Side-chain changes in a minibinder against Paenibacillus FliK

The target is a protein annotated as flagellar hook-length control protein FliK, from an unclassified Paenibacillus, and the sequence may cover just one domain. The site is a face of beta strands, with exposed hydrophobic side chains beside small polar ones.

Target sequence: MLGATGVRGATGFTGPTGATGNTGATGVTGPTGPGPTIGATVLFNALGTTQSVSAASPITFSQSSLEGVTFNGTTTLTIVTAGFYFFSWQVAPATGHSLPNIFGVVVNGNTTTTSNMSSNDMDGIVAGTAIMNMNFGDTVQLYNLSAQDKNITATQTAASLNIFRIGT

Starting binder, 76 residues: MSNNEFELSEEAIKIFKAIRSLEGKVFYSGDSSEEDREELLKLYKKFLELILKEHPEIKDKKFAVDENSNKLILMQ

A model of the two together, with the target as the first chain:
């Protein structure tokens, strides 16, 4: 739970209500509505593919929906408009890995100041939230913070990162 | 409490649980409406306003919500 120090340890994390059960959705209805809200959704949809993510490395996303946030096409969102952002993310690691499964949001490449979560369940979804006051040019990635490489696979949405600007 | 952790109030916990429930619909179900997205954004803003009122020292900080312990956790 003191995520800034890395491995949260032995507690099994219960993912967000609803997020753990909604792996079937392929609708990328992310934060993009025509409304005034700045935000982004990036997804890795594992239909027929597996992503191997090295330890201490970011997840690659295959789909995006963007409003006033830029995305480099692979791993990295970049903040354009400063303000408070709500972050919501989840990862579905493949079975058979050494535990724990640790993932988290990384800002400006700094893996020591991250919103990470861990699971001791081999099949458990790892999910988390954060609220951060972001500056122009800040970068955001979703990392495998585990000590081992992890495969993410086997669900329609095997990884997601959603952000919304919610205030100044 | 430590300077890295803050308790969520009962009101904040209720708002956060509503947020998590609606996130499931908006982001993951494919069955969301514009009204659902607008309500989610309203709840995010309400949550932020409440926690800044209850813990003004977190202004300009990065933090995570740990719903298992019902705490705000400062990120360094």
């Amino acid at each position: 739970m003191l995520g800034a120090t890395g491995v949260r340890g032995a507690t099994g994390f219960t993912g967000p209500t609803g997020a753990t059960g909604n792996t079937g959705a392929t609708g990328v209805t992310g934060p993009t509505g025509p409304g005034p809200t700045i935000g982004a959704t990036v997804l890795f949809n594992a239909l027929g593919t597996t992503q191997s993510v090295s330890a201490a490395s970011p997840i690659t996303f295959s789909q995006s929906s963007l409003e006033g946030v830029t995305f480099n096409g692979t791993t990295t969102l970049t903040i354009v408009t400063a303000g408070f952002y709500f972050f919501s993310w989840q990862v579905a690691p493949a079975t058979g890995h050494s535990l724990p499964n640790i993932f988290g949001v990384v800002v400006n490449g700094n893996t020591t100041t991250t919103s990470n979560m861990s699971s001791n369940d081999m099949d458990g979804i790892v999910a988390g939230t954060a609220i951060m006051n972001m500056n122009f040019g800040d970068t955001v990635q979703l990392y495998n913070l585990s000590a081992q490489d992890k495969n993410i696979t086997a669900t329609q949405t095997a990884a997601s990162l959603n952000i919304f600007r919610i205030g100044t | 409490m430590s300077n890295n952790e803050f308790e969520l109030s009962e009101e904040a916990i209720k708002i956060f649980k509503a947020i998590r429930s609606l996130e499931g619909k908006v982001f993951y179900s494919g069955d969301s409406s514009e009204e659902d997205r607008e309500e989610l954004l309203k709840l995010y803003k309400k949550f932020l306003e409440l926690i800044l009122k209850e813990h003004p020292e977190i202004k300009d900080k990065k933090f995570a919500v740990d719903e298992n312990s019902n705490k705000l956790i400062l990120m360094q």

At the start, two binder helices lie across target F84, F86, F164 and I166, the first also hydrogen bonding to target S88 and N162. A binder strand makes backbone hydrogen bonds with target T129 and I131. All structures and outcomes here are computed, so treat them as plausible but unconfirmed by measurement. Each candidate is compared with the baseline, the best design so far.

The first candidate makes R20K and Y28L in the first helix. R20 hydrogen bonds to target S88, while Y28 rests on target Q90 and hydrogen bonds to N162. The pair comes out level in the prediction, so the baseline stays. The binder shifts, K20 bonds to target T129, and binder V65 gains a backbone-to-backbone bond there. L28 has no hydroxyl and only grazes Q90, so gains and losses may cancel.

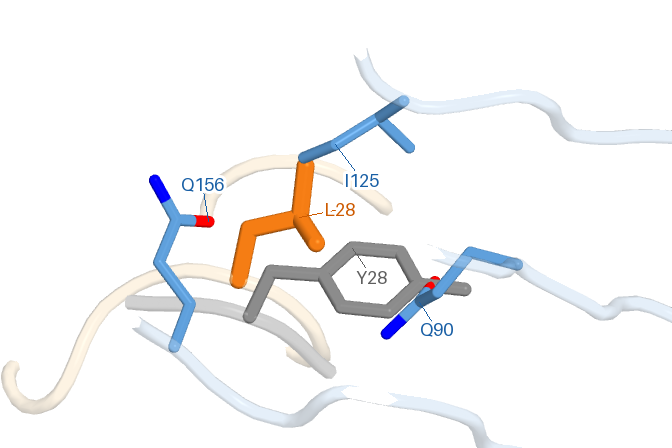
Y28L near target Q90, I125 and Q156, with the old binder laid onto the new pose; old side chains are gray, new ones orange and target residues blue. These views use one predicted model apiece and draw its polar contacts as dashes; the description keeps to bonds found in a majority of the models.

Next, R20K is paired with K45S, replacing the S88 partner and a second-helix lysine lying on target I166. This comes out ahead in the prediction and becomes the baseline. K20 again bonds to T129, binder V65 pairs with and packs against that threonine, and binder M75 reaches target T113. S45 hardly meets I166. Better strand pairing may help, though it also appeared in the previous candidate without a net gain.

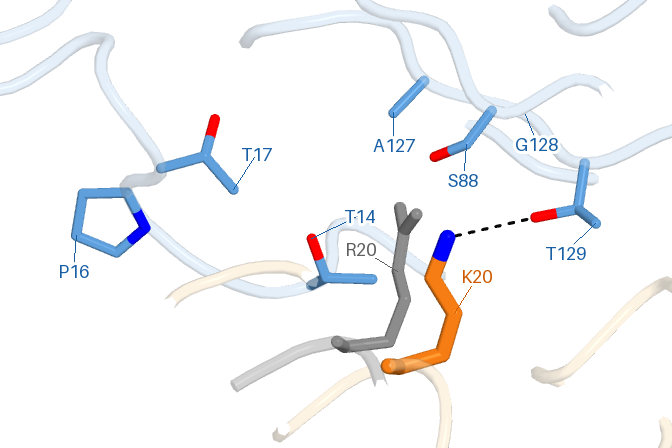
R20K with target S88, G128 and T129.

E34M, V65I and D66E come together. E34 grazes target T32, V65 is the strand residue paired with T129, and D66 has no lasting contact. The prediction puts them behind. M34 finds no partner and E66 reaches target G12 and F13, but I65 nearly loses T129. Disturbed strand pairing is a plausible cost.

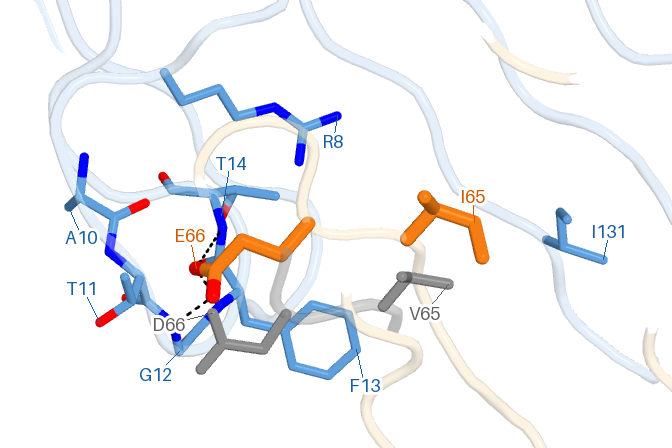
D66E and V65I near target G12, F13 and I131.

Now take G24N, L41Y and Y44K. G24 has no steady partner; in the second helix, L41 touches target T37 and F164, and Y44 covers target F86, F164 and I166. This candidate comes out ahead in the prediction, and all three changes carry forward. Y41 extends to I166, K44 keeps the tyrosine's partners, N24 stays free, and binder I19 settles on F86. The larger ring at 41 probably covers more hydrophobic surface, while lysine's long carbon chain can lie against aromatic rings.

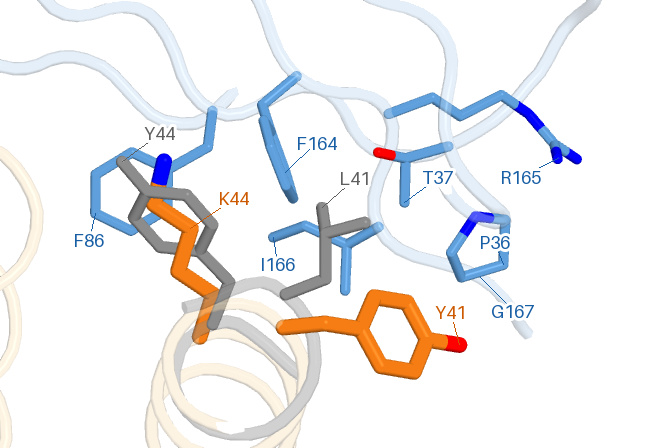
L41Y and Y44K against target T37, F86, F164 and I166.

A64E and M75Q alter a strand alanine touching target S115 and a loop methionine touching target T113, T114, S115 and M132. The result is far behind in the prediction, with no reliable placement of the binder. Adding charge and polarity where nonpolar side chains sat against the target could be costly, though either change might be responsible.

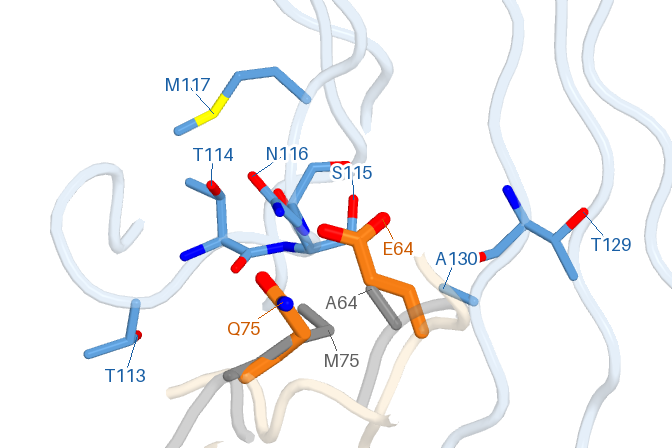
M75Q and A64E, laid onto the earlier pose, near target T113, T114 and S115.

E23H and V65N replace the first-helix glutamate bonded to target S88 and the valine paired with T129. They land far behind in the prediction, and the model cannot place the binder with confidence. Histidine may not reproduce the glutamate's hydrogen bond, and asparagine generally suits a strand less well than valine.

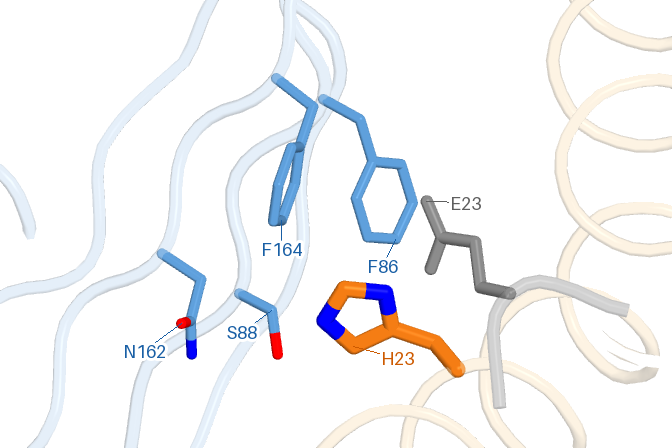
E23H near target F86, S88 and N162.

With L48M and M75F, the residues replaced are a second-helix leucine on target F84 and I166, and the methionine spanning target T113 to S115 and M132. In the prediction this falls far behind, leaving the pose uncertain. Both changes stay hydrophobic, so shape may be the issue: a rigid ring might not fit where methionine bends.

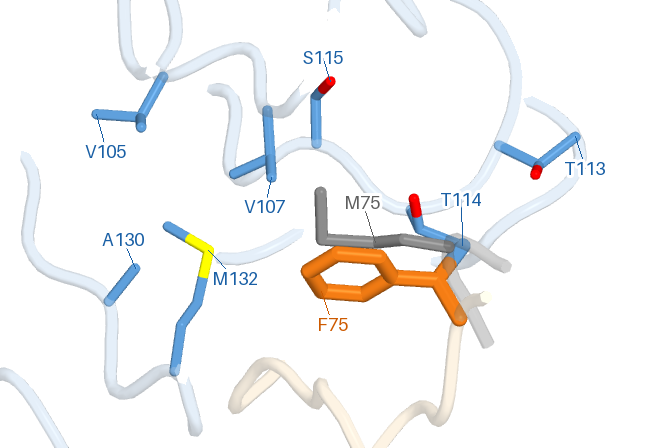
M75F among target T113, T114, S115 and M132.

Another candidate combines V26I, R37Y and L72I. V26 and L72 have no regular target contact, while second-helix R37 touches target T32 and bonds to the backbone of G33. It comes out behind in the prediction. Y37 touches G33 without the hydrogen bond, and neither isoleucine engages the target. The lost bond may matter, as may altered packing inside the binder.

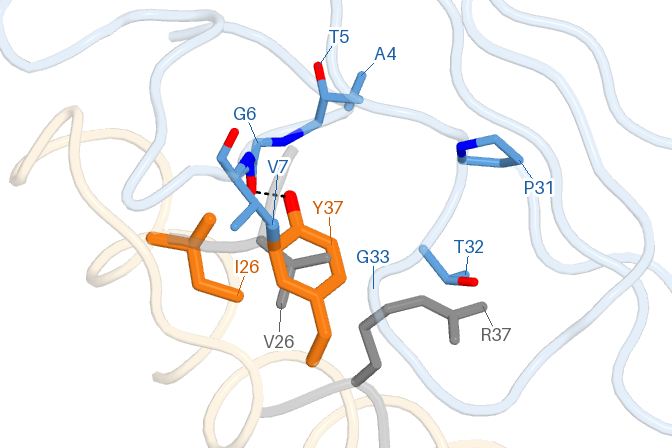
R37Y and V26I near target V7, T32 and G33.

K20M with R37Y replaces the lysine bonded to target T129 and that same arginine at T32 and G33. The prediction places this far behind. M20 touches T129 but cannot donate a side-chain hydrogen bond, and Y37 has no steady partner. Binder F63 gains target F84, but M75 leaves T114 and V65 loses both its pairing and packing with T129, suggesting that K20 helps seat the strand.

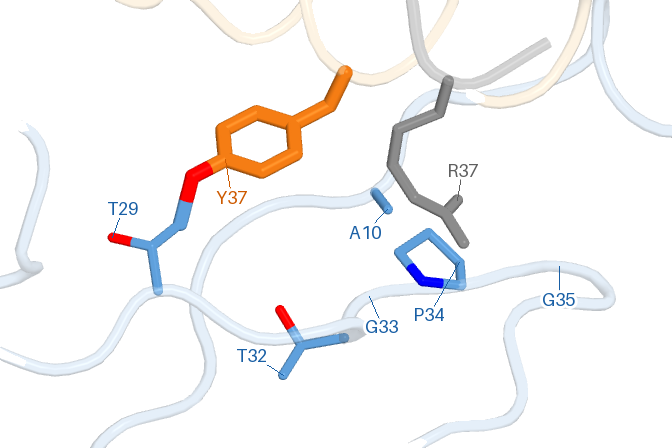
R37Y near target T32, G33 and P34.

R37Y is then combined with S45K, exchanging the arginine at target T32 and G33 and restoring lysine where serine grazes target I166. This pair comes out ahead in the prediction and is the new baseline. In a shifted pose, Y37 lies on target F164 and binder F27 reaches target V42, while K45 only brushes I166. Ring packing may help, but R37Y's differing results suggest that its value depends on the accompanying changes.

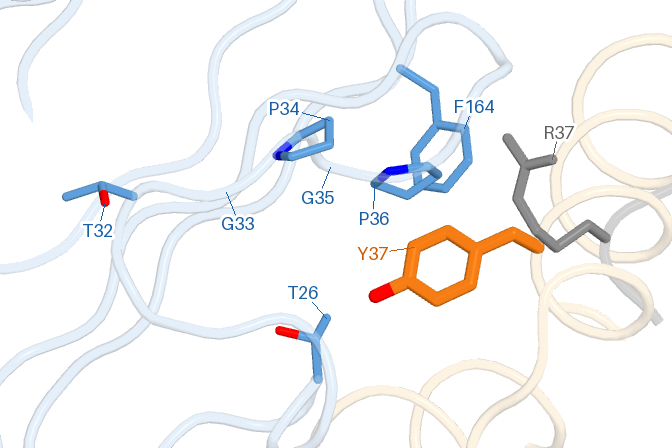
R37Y with target G33, P36 and F164.

Next come V26I, L48F and A64N. V26 is free of the target, L48 sits on target F84 and I166, and A64 on target S115. Together they move ahead in the prediction, and all are kept. F48 adds target I131, plausibly filling the hydrophobic patch better; N64 lightly touches several residues, and I26 none. The first helix also resettles. Binder F27 trades target V42 and F164 for T41 and a backbone bond to T157, Y28 reaches target I125, and F16 leaves F86. No single change can claim the gain.

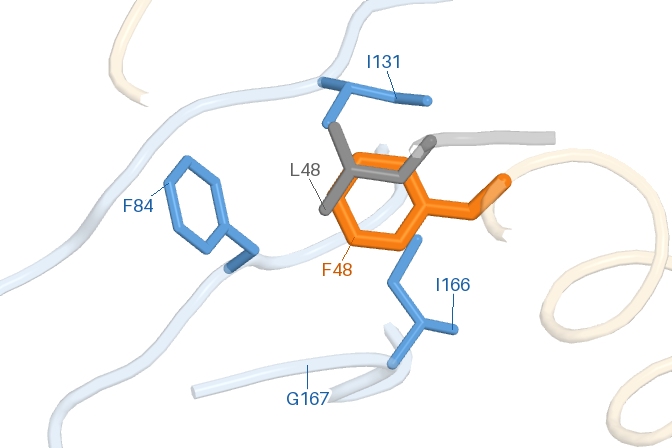
L48F against target F84, I131 and I166.

E23W and Y41E replace the glutamate bonded to target S88 and the tyrosine on target T37, F164 and I166. Far behind is where the prediction leaves them, without a dependable pose. Tryptophan may crowd the polar spot, and glutamate would put a charge against hydrophobic side chains.

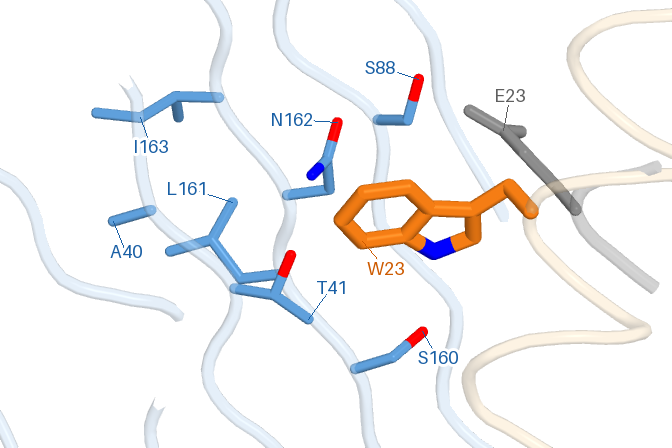
E23W, laid onto the earlier pose, near target S88, S160 and N162.

Consider F16Y and K44R. First-helix F16 rests on target T129. K44, in the current baseline, lies on target F86 and F164 and hydrogen bonds to S88 and N162. The pair comes out behind in the prediction. Y16 adds a bond to T129, but R44 loses S88, which binder K20 picks up. Binder F27 loses its T157 bond and F47 leaves F86. Arginine's broader tip may fit less neatly here.

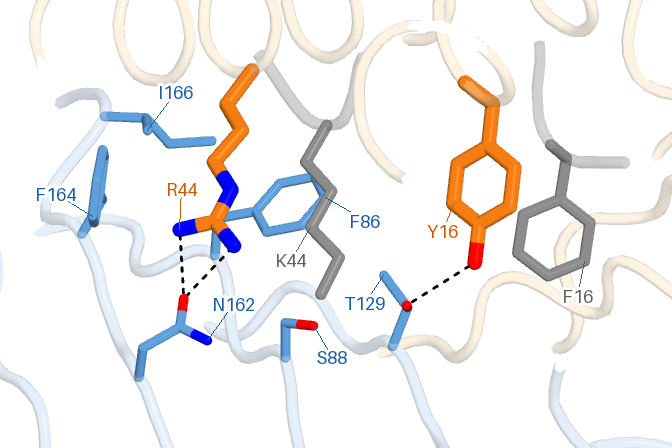
K44R and F16Y with target F86, S88, T129 and N162.

E34D and N64S shorten two lightly engaged side chains: E34 brushes target V7, and N64 brushes target T114, S115, T129 and A130. The prediction has them behind. D34 has no lasting contact, S64 packs against A130, and binder M75 loses target M132. These small differences do not clearly explain the result.

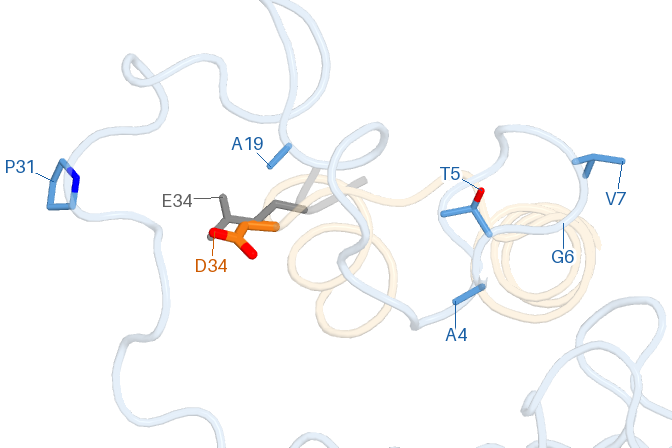
E34D near target G6, V7 and P31.

I19S and E38F change a first-helix isoleucine on target F86 and a second-helix glutamate with no steady partner. This candidate ends up far behind in the prediction, with no convincing pose. Serine would likely leave a gap over F86, although the new ring at 38 could also interfere.

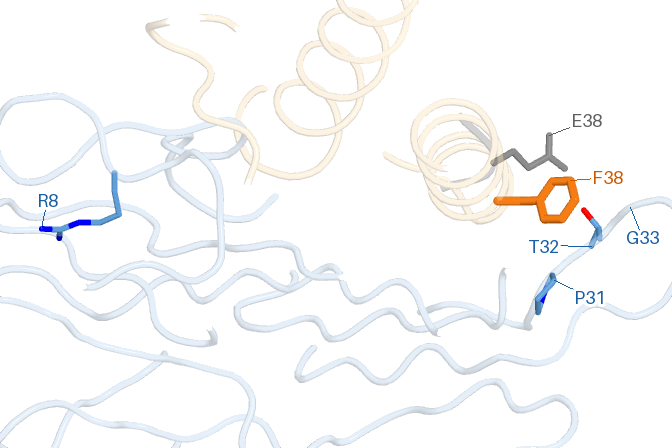
E38F near target R8, P31 and T32.

F16L and K44Y replace the ring on target T129 and the lysine that touches target F86 and F164 and bonds to S88 and N162. They come out far behind in the prediction. L16 loses the target, and Y44 keeps both rings and N162 but gives up S88 to binder K20. Binder I19 leaves F86, and K45 swaps a backbone bond with target I166 for packing. The original tyrosine may no longer suit the resettled interface, though L16 could equally be the cause.

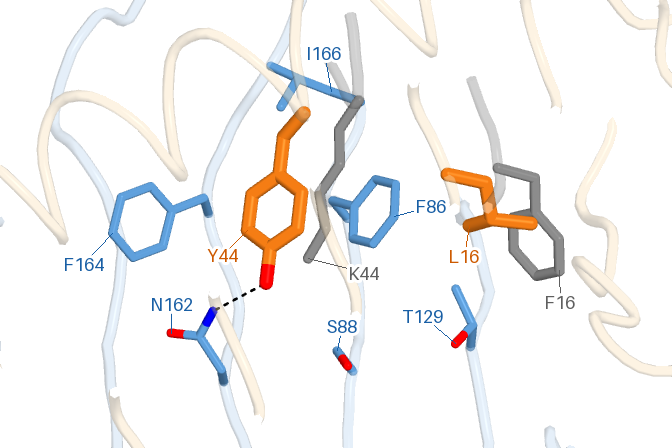
K44Y and F16L with target F86, S88, T129 and N162.

In F27D with D31F, the first position covers target T41, L43, S160 and N162 and has a backbone bond to T157; the second is a loop residue without regular contact. The prediction drops this far behind and offers no trustworthy pose. A short, charged aspartate probably cannot replace the ring's broad packing, and a ring at 31 evidently does not compensate.

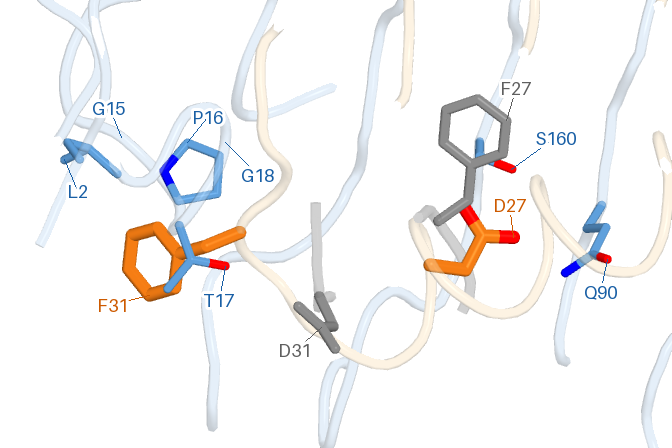
F27D and D31F, laid onto the earlier pose, near target P16, Q90 and S160.

F16W and K44M enlarge the ring on target T129 and remove the amine bonded to target S88 and N162. This comes out far behind in the prediction. W16 gains target F86, and M44 still touches F86 and F164 but makes neither hydrogen bond. Binder F27's bond to T157, V65's pairing with T129 and F47's contact with F86 also disappear. Hydrophobic contact alone seems insufficient at 44, though tryptophan's bulk may also displace the strand.

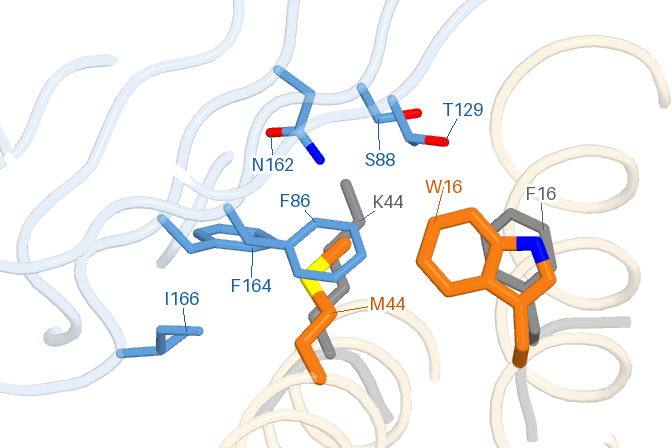
K44M and F16W with target F86, S88, T129 and N162.

The best design is the baseline reached with V26I, L48F and A64N. It also carries R20K, G24N, R37Y, L41Y and Y44K, with K45 restored. It comes out far ahead of the start in the prediction, with a confidently modelled interface.

Final binder: MSNNEFELSEEAIKIFKAIKSLENKIFYSGDSSEEDYEELYKLKKKFFELILKEHPEIKDKKFNVDENSNKLILMQ

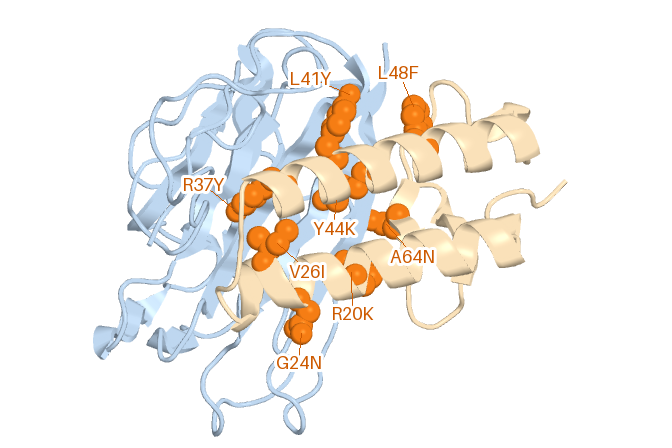
The final complex, with the target pale blue, the binder pale orange and side chains that differ from the start as orange spheres.

The predictions favor broad hydrophobic cover of target F84, F86, I131, F164 and I166, supplied by binder I19, L40, Y41, F47, F48 and F63, with F27 over target T41 and L43. Target S88 and N162 call for well-placed polar groups. Binder E23 bonds to S88, and K44 bonds to both while laying its carbon chain on the neighboring rings.

They also favor intact strand pairing, binder F63 with target I131 and V65 with T129. Binder K20 and F16 support this edge at T129, and M75 rests on target M132.

The predictions argue against small or charged replacements at binder 19, 27 and 41, rings at 23 or 75, and replacing F16, K20, K44 or V65 with the residues tried. Because changes came in groups, these are cautions about combinations, and no single one is proven responsible. New contacts often failed to offset lost ones, so check that any change preserves the strand pairing and the hydrogen bonds to target S88.